Scientist: The binder covers a helix on a DUF4286 family protein from Actinomycetes, along with a neighbouring loop and strand.

The target is: MAANVMVVLSNSKPELDAEFNDWYTNVHVVDVVDKLDGFESAQRFELVPNQIEQGEYRYLAIYEIAEGRLEDAQRAQAYQRKERAEALAAGRKPWIESRAGELFDGEHRTWFFTSMGKPYHRGDAAQAQELPDDAVDEVAQGAAK

The starting binder, 84 residues long, is: GKVLSIAELRDLIAYLQSLHRAAVAAAAGAGPVVADILKMGKELLEFFEKFLKEIEEEKDPEKQQEKKKNLSLLTQERAGDIHN

Folding the sequences together gives this model.
Amino acid sequence: MAANVMVVLSNSKPELDAEFNDWYTNVHVVDVVDKLDGFESAQRFELVPNQIEQGEYRYLAIYEIAEGRLEDAQRAQAYQRKERAEALAAGRKPWIESRAGELFDGEHRTWFFTSMGKPYHRGDAAQAQELPDDAVDEVAQGAAK
Amino acid sequence: GKVLSIAELRDLIAYLQSLHRAAVAAAAGAGPVVADILKMGKELLEFFEKFLKEIEEEKDPEKQQEKKKNLSLLTQERAGDIHN
Repeated sequence: MAANVMVVLSNSKPELDAEFNDWYTNVHVVDVVDKLDGFESAQRFELVPNQIEQGEYRYLAIYEIAEGRLEDAQRAQAYQRKERAEALAAGRKPWIESRAGELFDGEHRTWFFTSMGKPYHRGDAAQAQELPDDAVDEVAQGAAK
Repeated sequence: GKVLSIAELRDLIAYLQSLHRAAVAAAAGAGPVVADILKMGKELLEFFEKFLKEIEEEKDPEKQQEKKKNLSLLTQERAGDIHN
């Protein structure tokens, strides 16, 4: 269960969609997770067609960030952008090479989210009623911080 | 991405600086992690200005074109990182 996530919404250039997906899945998420502190996993998703509400982005990536590591992940991402700029200006190879400028269609969107509490699973409400109310309230108040 | 002219790079960097000032204003009181990220963002934009000066002063046409290509890539990546 993820304590924190980074969410990225993106589109591919239509003529480069296959290459975009191959690079993103096999190179980019691997680099982010393996090279940037705090990131633990990534999973990519494609927008489901024929939904009631039309989506502006075809692709979603969700990266899990370990509990207590959100600040490390945020700083690592910011540092990576600075390191890349300095490396390219100096003629050095940056630590993470990116093909986003080549393959993305337009701008992407990135947000960090942190957990508001424990996940709810089917049946949890019924099981919680088997505990005293004050015990349930104490757990919920502690988790809601 | 597209290789931008010096004039286009100047305009894009100025635009990114205006977005950064708005982000700083919107993040007032947000805490030390956000402050660090904004500080690194400011340093990145200051670096873009220095890099543009190096491009303007570069005498070798091939080296100048390569620097333009790199700064174009970097500024366009930064624009994609910032929500408009």

What is that surface like?

Colleague: The target helix mixes charged residues, including R75, R81, K82 and R84, with nonpolar A78, A85, L88 and A89. E107 and H108 lie in the loop. The binder's second and third helices face this surface. All structures and outcomes here are computed predictions, untested by experiment.

Scientist: The first trial is G80→N, in the binder's third helix, where glycine only grazes the target's E107 and H108. How would you summarise the effect on binding?

Colleague: Enhanced binding is predicted. Asparagine rests against both residues and hydrogen-bonds to H108, including its backbone, probably supplying a polar grip that glycine lacks. This becomes the parent sequence, the best so far, against which we compare.

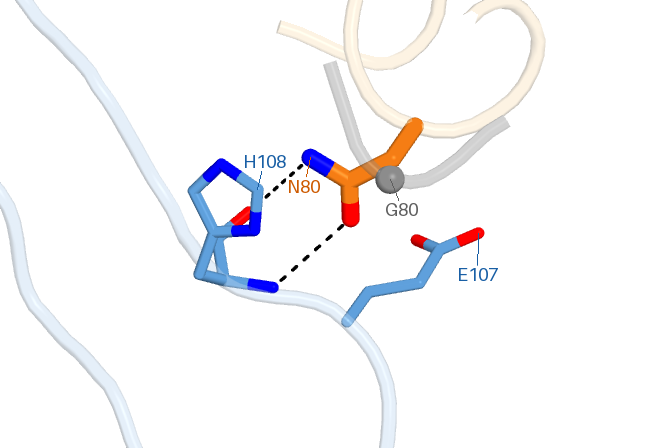
G80→N beside the target's E107 and H108, with the old residue gray, the new one orange and target residues blue. In every panel, a dashed line is a polar contact in that particular model; the text follows the consensus of the predictions, so the two can differ.

Scientist: Consider D36→S/L74→R/E77→D. The binder's D36 and E77 form salt bridges with the target's R75 and R84, while L74 lies against R84, A85 and L88. What's the effect?

Colleague: Negative, and strongly so in the prediction. No reliable binding arrangement emerges. Removing one acid, shortening another and placing arginine near R84 could all hurt, but their effects cannot be separated.

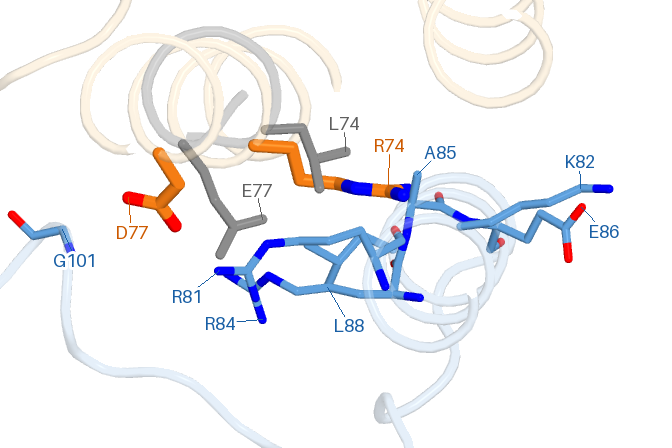
L74→R and E77→D laid onto the parent's pose, near the target's R84, A85 and L88.

Scientist: D36→Q alone changes that second-helix partner of the target's R75. Is it predicted to bind more tightly than the parent sequence?

Colleague: No, less tightly, as modelled. Glutamine still touches R75 and hydrogen-bonds to it, but a neutral amide probably cannot replace the attraction between opposite charges.

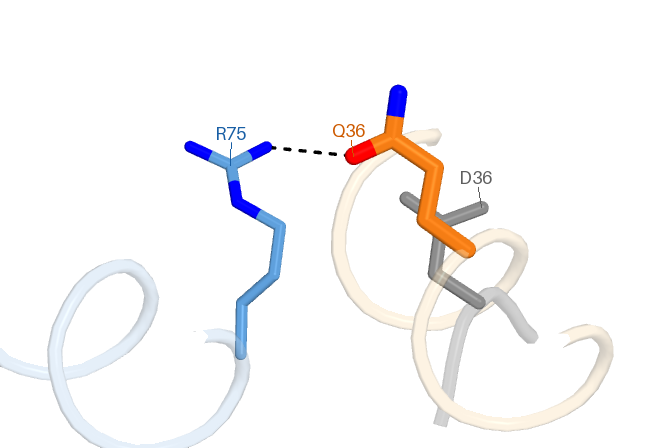
D36→Q beside the target's R75.

Scientist: E77→F puts a ring where the binder's glutamate pairs with the target's R84. Should we expect it to bind worse?

Colleague: Yes, it is expected to. Phenylalanine contacts R84, A100 and H108, but the salt bridge disappears, as does a hydrogen bond from the binder's N80 to H108. The added packing apparently fails to compensate.

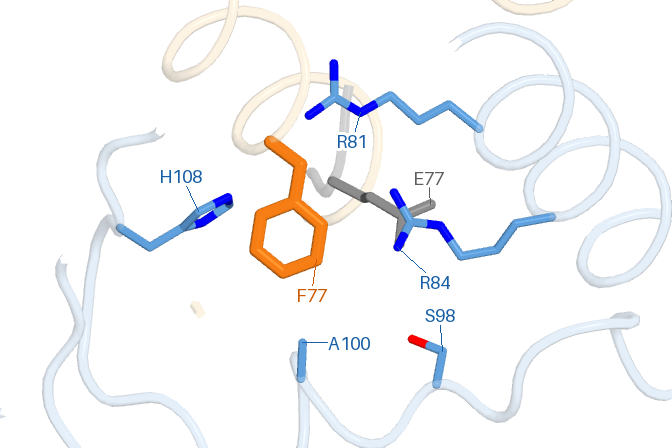
E77→F with the target's R84, A100 and H108.

Scientist: Evaluate F47→V, where the second helix's phenylalanine covers the target's A85, E86 and A89: better, worse or equivalent?

Colleague: A better binder, by prediction. Valine keeps A85 and E86, while the binder's F51 gains contact with L88 and L73 with G101. A smaller side chain may let the helices settle together. The parent sequence takes on V47.

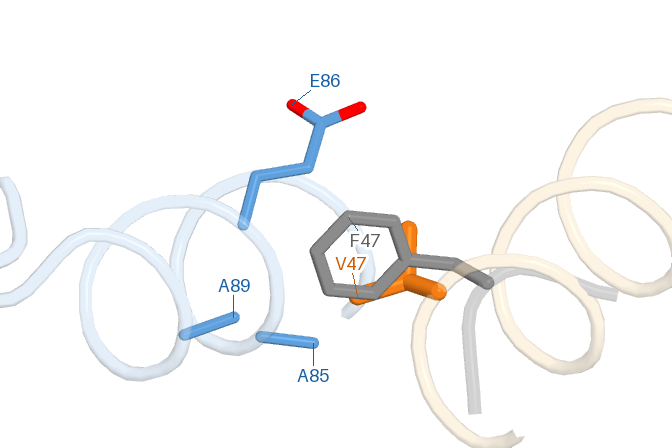
F47→V facing the target's A85, E86 and A89.

Scientist: In M40→D/E77→D, the binder's methionine starts against the target's R75, A78 and Y79, and its glutamate now bridges R81 and R84. What happens to binding?

Colleague: It is predicted to fall. D77 keeps both bridges and D40 adds one with K82, but position 40 no longer reaches R75 or Y79. Losing methionine's nonpolar cover may be the cost, though neither mutation is isolated.

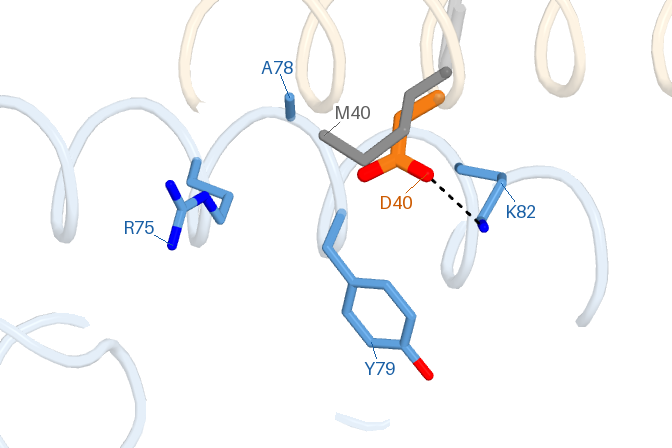
M40→D among the target's R75, A78, Y79 and K82.

Scientist: What about I37→T/D81→T? The binder's I37 touches the target's Q74 and A78, and its D81 pairs with the target's R81.

Colleague: Neutral, computationally. T37 only skims the surface, and T81 hydrogen-bonds to R81 in place of the salt bridge. New contacts, such as the binder's V34 with E71, may offset the losses. We keep the parent sequence.

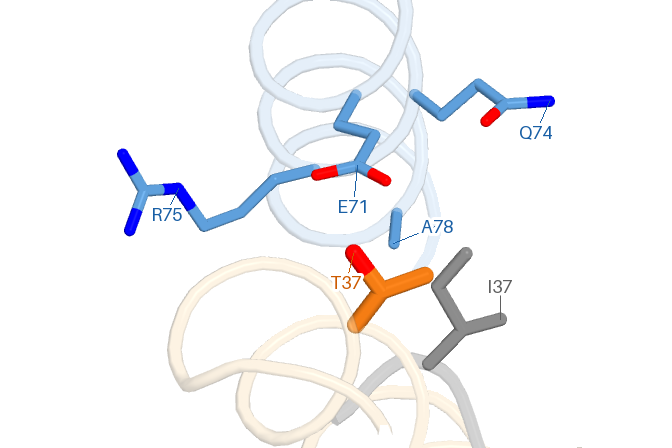
I37→T near the target's E71, Q74, R75 and A78.

Scientist: The binder's L44 leans on the target's R81, while R78 makes no lasting contact. Is L44→I/R78→Q expected to bind more tightly?

Colleague: Yes, more tightly in the prediction. Isoleucine reaches R81, K82 and A85, while Q78 stays clear of the target. The branched side chain may fit better, and removing a positive charge could also help opposite this basic surface. Both mutations are carried forward.

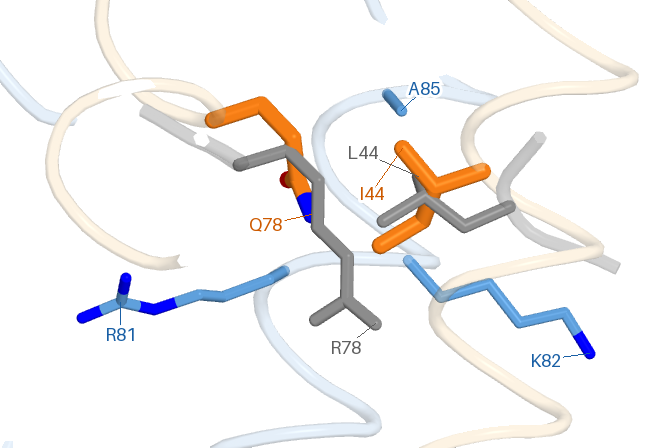
L44→I/R78→Q with the target's R81, K82 and A85.

Scientist: Is I44→Y/N70→E predicted to bind worse? That isoleucine sits against the target's R81, K82 and A85, and the binder's N70 now hardly reaches L88.

Colleague: Yes, far worse, according to the model. Tyrosine touches the same residues and E70 meets L88, but the binder shifts, losing contacts from V33, I37 and E43. The ring may be too bulky, although the glutamate could contribute.

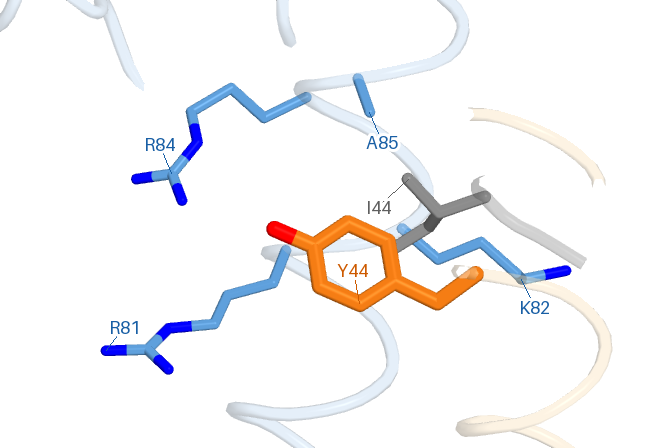
I44→Y with the target's R81, K82, R84 and A85.

Scientist: How does F51→H rate: better, worse or equivalent? The binder's phenylalanine lies over the target's L88 and A89.

Colleague: It is a worse binder as computed. Histidine keeps A89 but loses L88. A smaller, more polar ring probably suits this nonpolar patch less well.

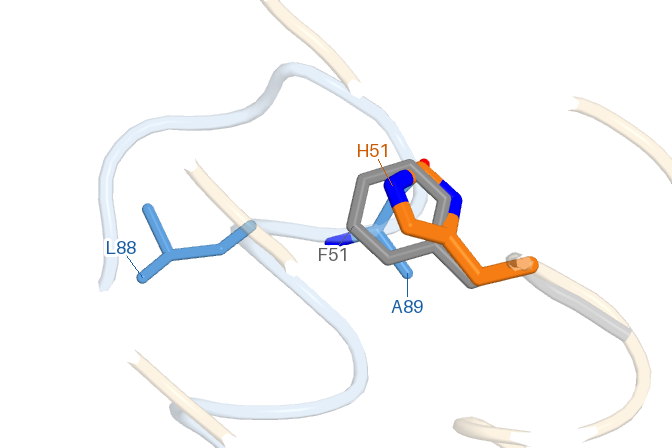
F51→H beside the target's L88 and A89.

Scientist: Summarise the consequence of L74→E, at the third-helix leucine that contacts the target's R84, A85 and L88.

Colleague: Reduced binding is predicted, even though glutamate keeps those neighbours and adds a salt bridge with R84. Burying a charge against A85 and L88 likely costs more than the bridge returns.

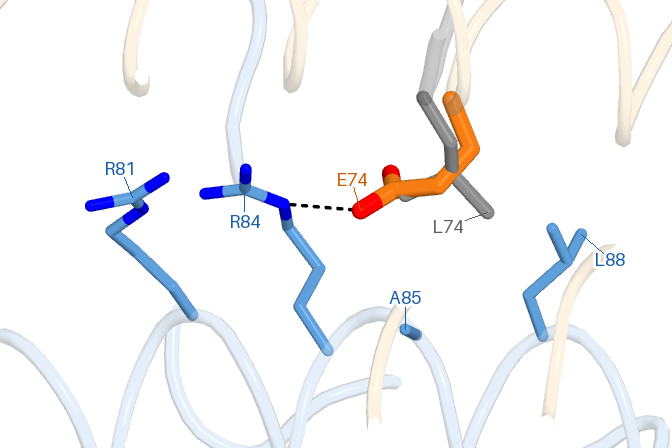
L74→E among the target's R81, R84, A85 and L88.

Scientist: D81→E lengthens the binder's acid that pairs with the target's R81. Its effect?

Colleague: Neutral, the model says. Glutamate preserves the bridge and adds some packing against R81, whose flexible side chain can presumably accommodate either length. D81 stays.

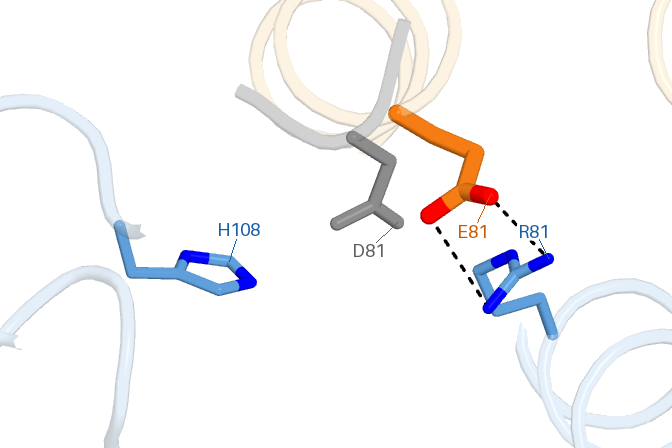
D81→E with the target's R81 and H108.

Scientist: The binder's terminal N84 hydrogen-bonds to the backbone of the target's H108 and T110 and touches R109. Is N84→D predicted to bind more tightly?

Colleague: No, predicted binding is about as tight. Aspartate loses those contacts and sits near the like-charged E107, so the contacts don't explain the result. We retain N84.

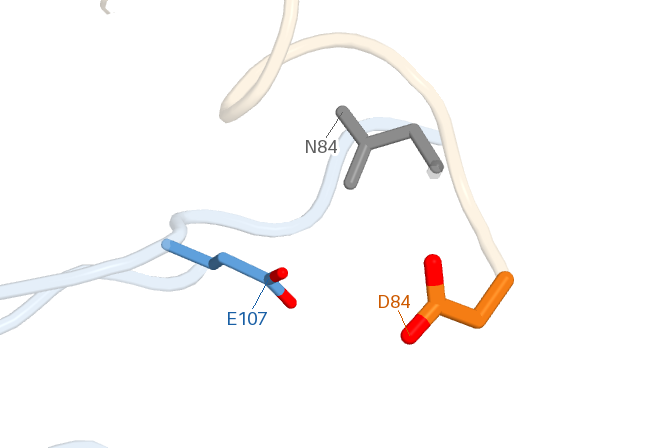
N84→D near the target's E107, with the old binder laid onto the new pose.

Scientist: Would E43→D/F51→L be expected to bind worse? The binder's E43 bridges to the target's K82, and F51 covers L88 and A89.

Colleague: Yes, worse than the parent sequence, by prediction. D43 keeps the bridge, but L51 loses L88, and the binder's I44 loses A85. The resemblance to histidine at 51 suggests that reach matters there, though the shorter acid may share responsibility.

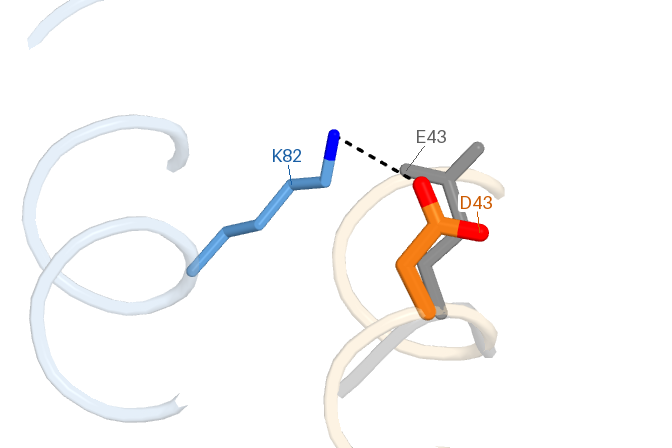
E43→D beside the target's K82.

Scientist: Evaluate M40→H, with the binder's methionine now against the target's A78, Y79 and K82.

Colleague: A worse binder is expected. Histidine touches the same residues, so the contacts alone give no explanation. Flexible, nonpolar methionine may fit better than a polar side chain, consistent with the earlier variant containing D40.

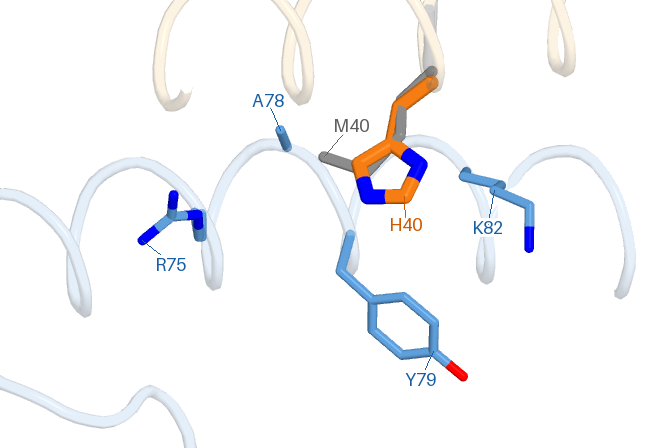
M40→H among the target's R75, A78, Y79 and K82.

Scientist: I44→Y/L73→A changes the binder's contact with the target's R81, K82 and A85, plus the leucine touching G101. What is the consequence?

Colleague: Greatly reduced binding is predicted. Tyrosine keeps the same neighbours, while A73 has no stable contact. Both variants containing Y44 fare badly, which points toward crowding there, but each carries another mutation.

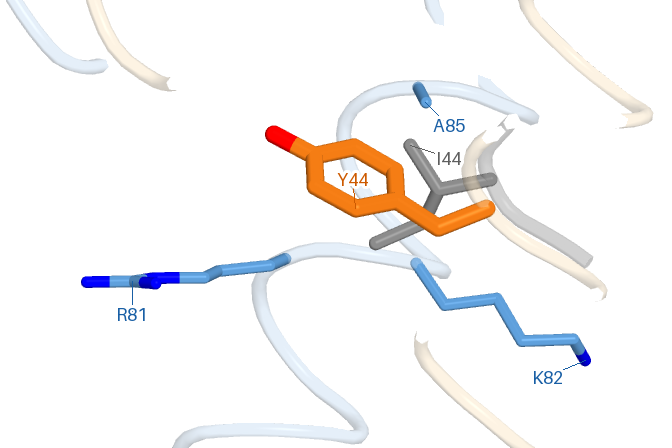
I44→Y facing the target's R81, K82 and A85.

Scientist: And N80→H? In the current parent sequence, that asparagine rests against the target's E107.

Colleague: Neutral, as modelled. Histidine touches G106 and E107 and hydrogen-bonds to the G106 backbone. Either polar side chain seems able to engage this loop, and N80 stays.

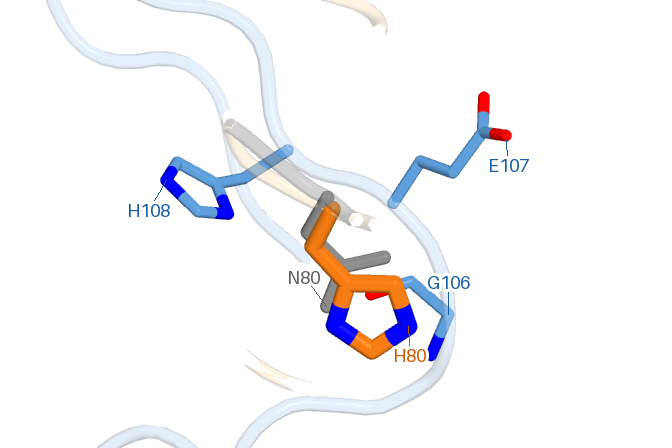
N80→H beside the target's G106, E107 and H108.

Scientist: Is L19→A/N70→I/A79→I expected to bind more tightly? The binder's L19, in the first helix, and A79, in the third, make no persistent target contact, while N70 just brushes L88.

Colleague: Yes, it is predicted to. I70 settles against L88, I79 grazes E107, and A19 stays off the interface. The binder's L73 loses G101 and L74 loses R84. Nonpolar packing on L88 is a plausible reason for the gain, though no mutation is isolated. All three are kept.

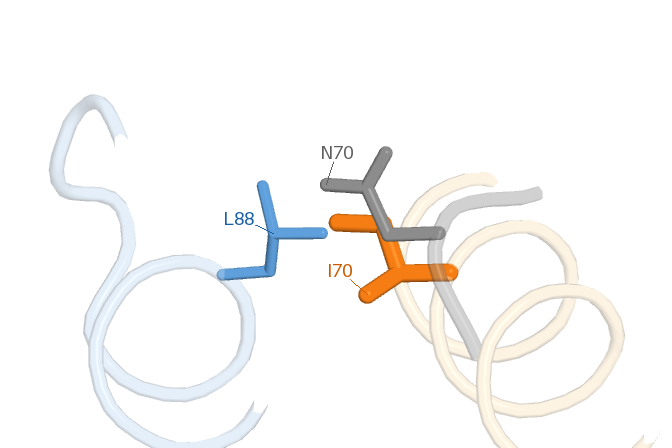
N70→I against the target's L88.

Scientist: Which design comes out best overall?

Colleague: That one, carrying L19→A/L44→I/F47→V/N70→I/R78→Q/A79→I/G80→N. It is predicted to bind far better than the start, with a confidently modelled interface.

Its sequence is: GKVLSIAELRDLIAYLQSAHRAAVAAAAGAGPVVADILKMGKEILEVFEKFLKEIEEEKDPEKQQEKKKILSLLTQEQINDIHN

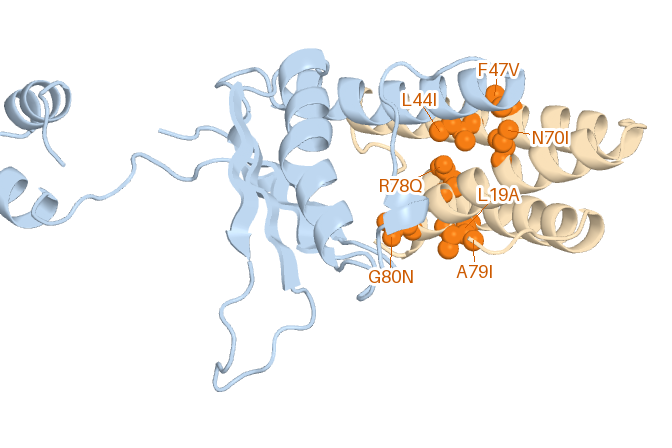
The final complex, with the target pale blue, the binder pale orange and side chains that differ from the start as orange spheres.

Scientist: So what does this target want from a binder?

Colleague: The predictions favor well-fitted nonpolar side chains along the target helix: the binder's M40 over A78 and Y79, I44 and V47 around A85, F51 by A89, and I70 and L74 against L88. Around these, they favor acids at binder positions 36 and 77 for the target's R75 and R84. E43 and D81 also pair with K82 and R81, though position 81 appears tolerant. At position 80, asparagine or histidine suits the loop around E107.

They disfavor neutral replacements at 36 and 77, polar residues at 40, 51 and 74, and bulky rings at 47 and probably 44. An extra salt bridge is unlikely to pay if it puts a charge where the target offers nonpolar packing.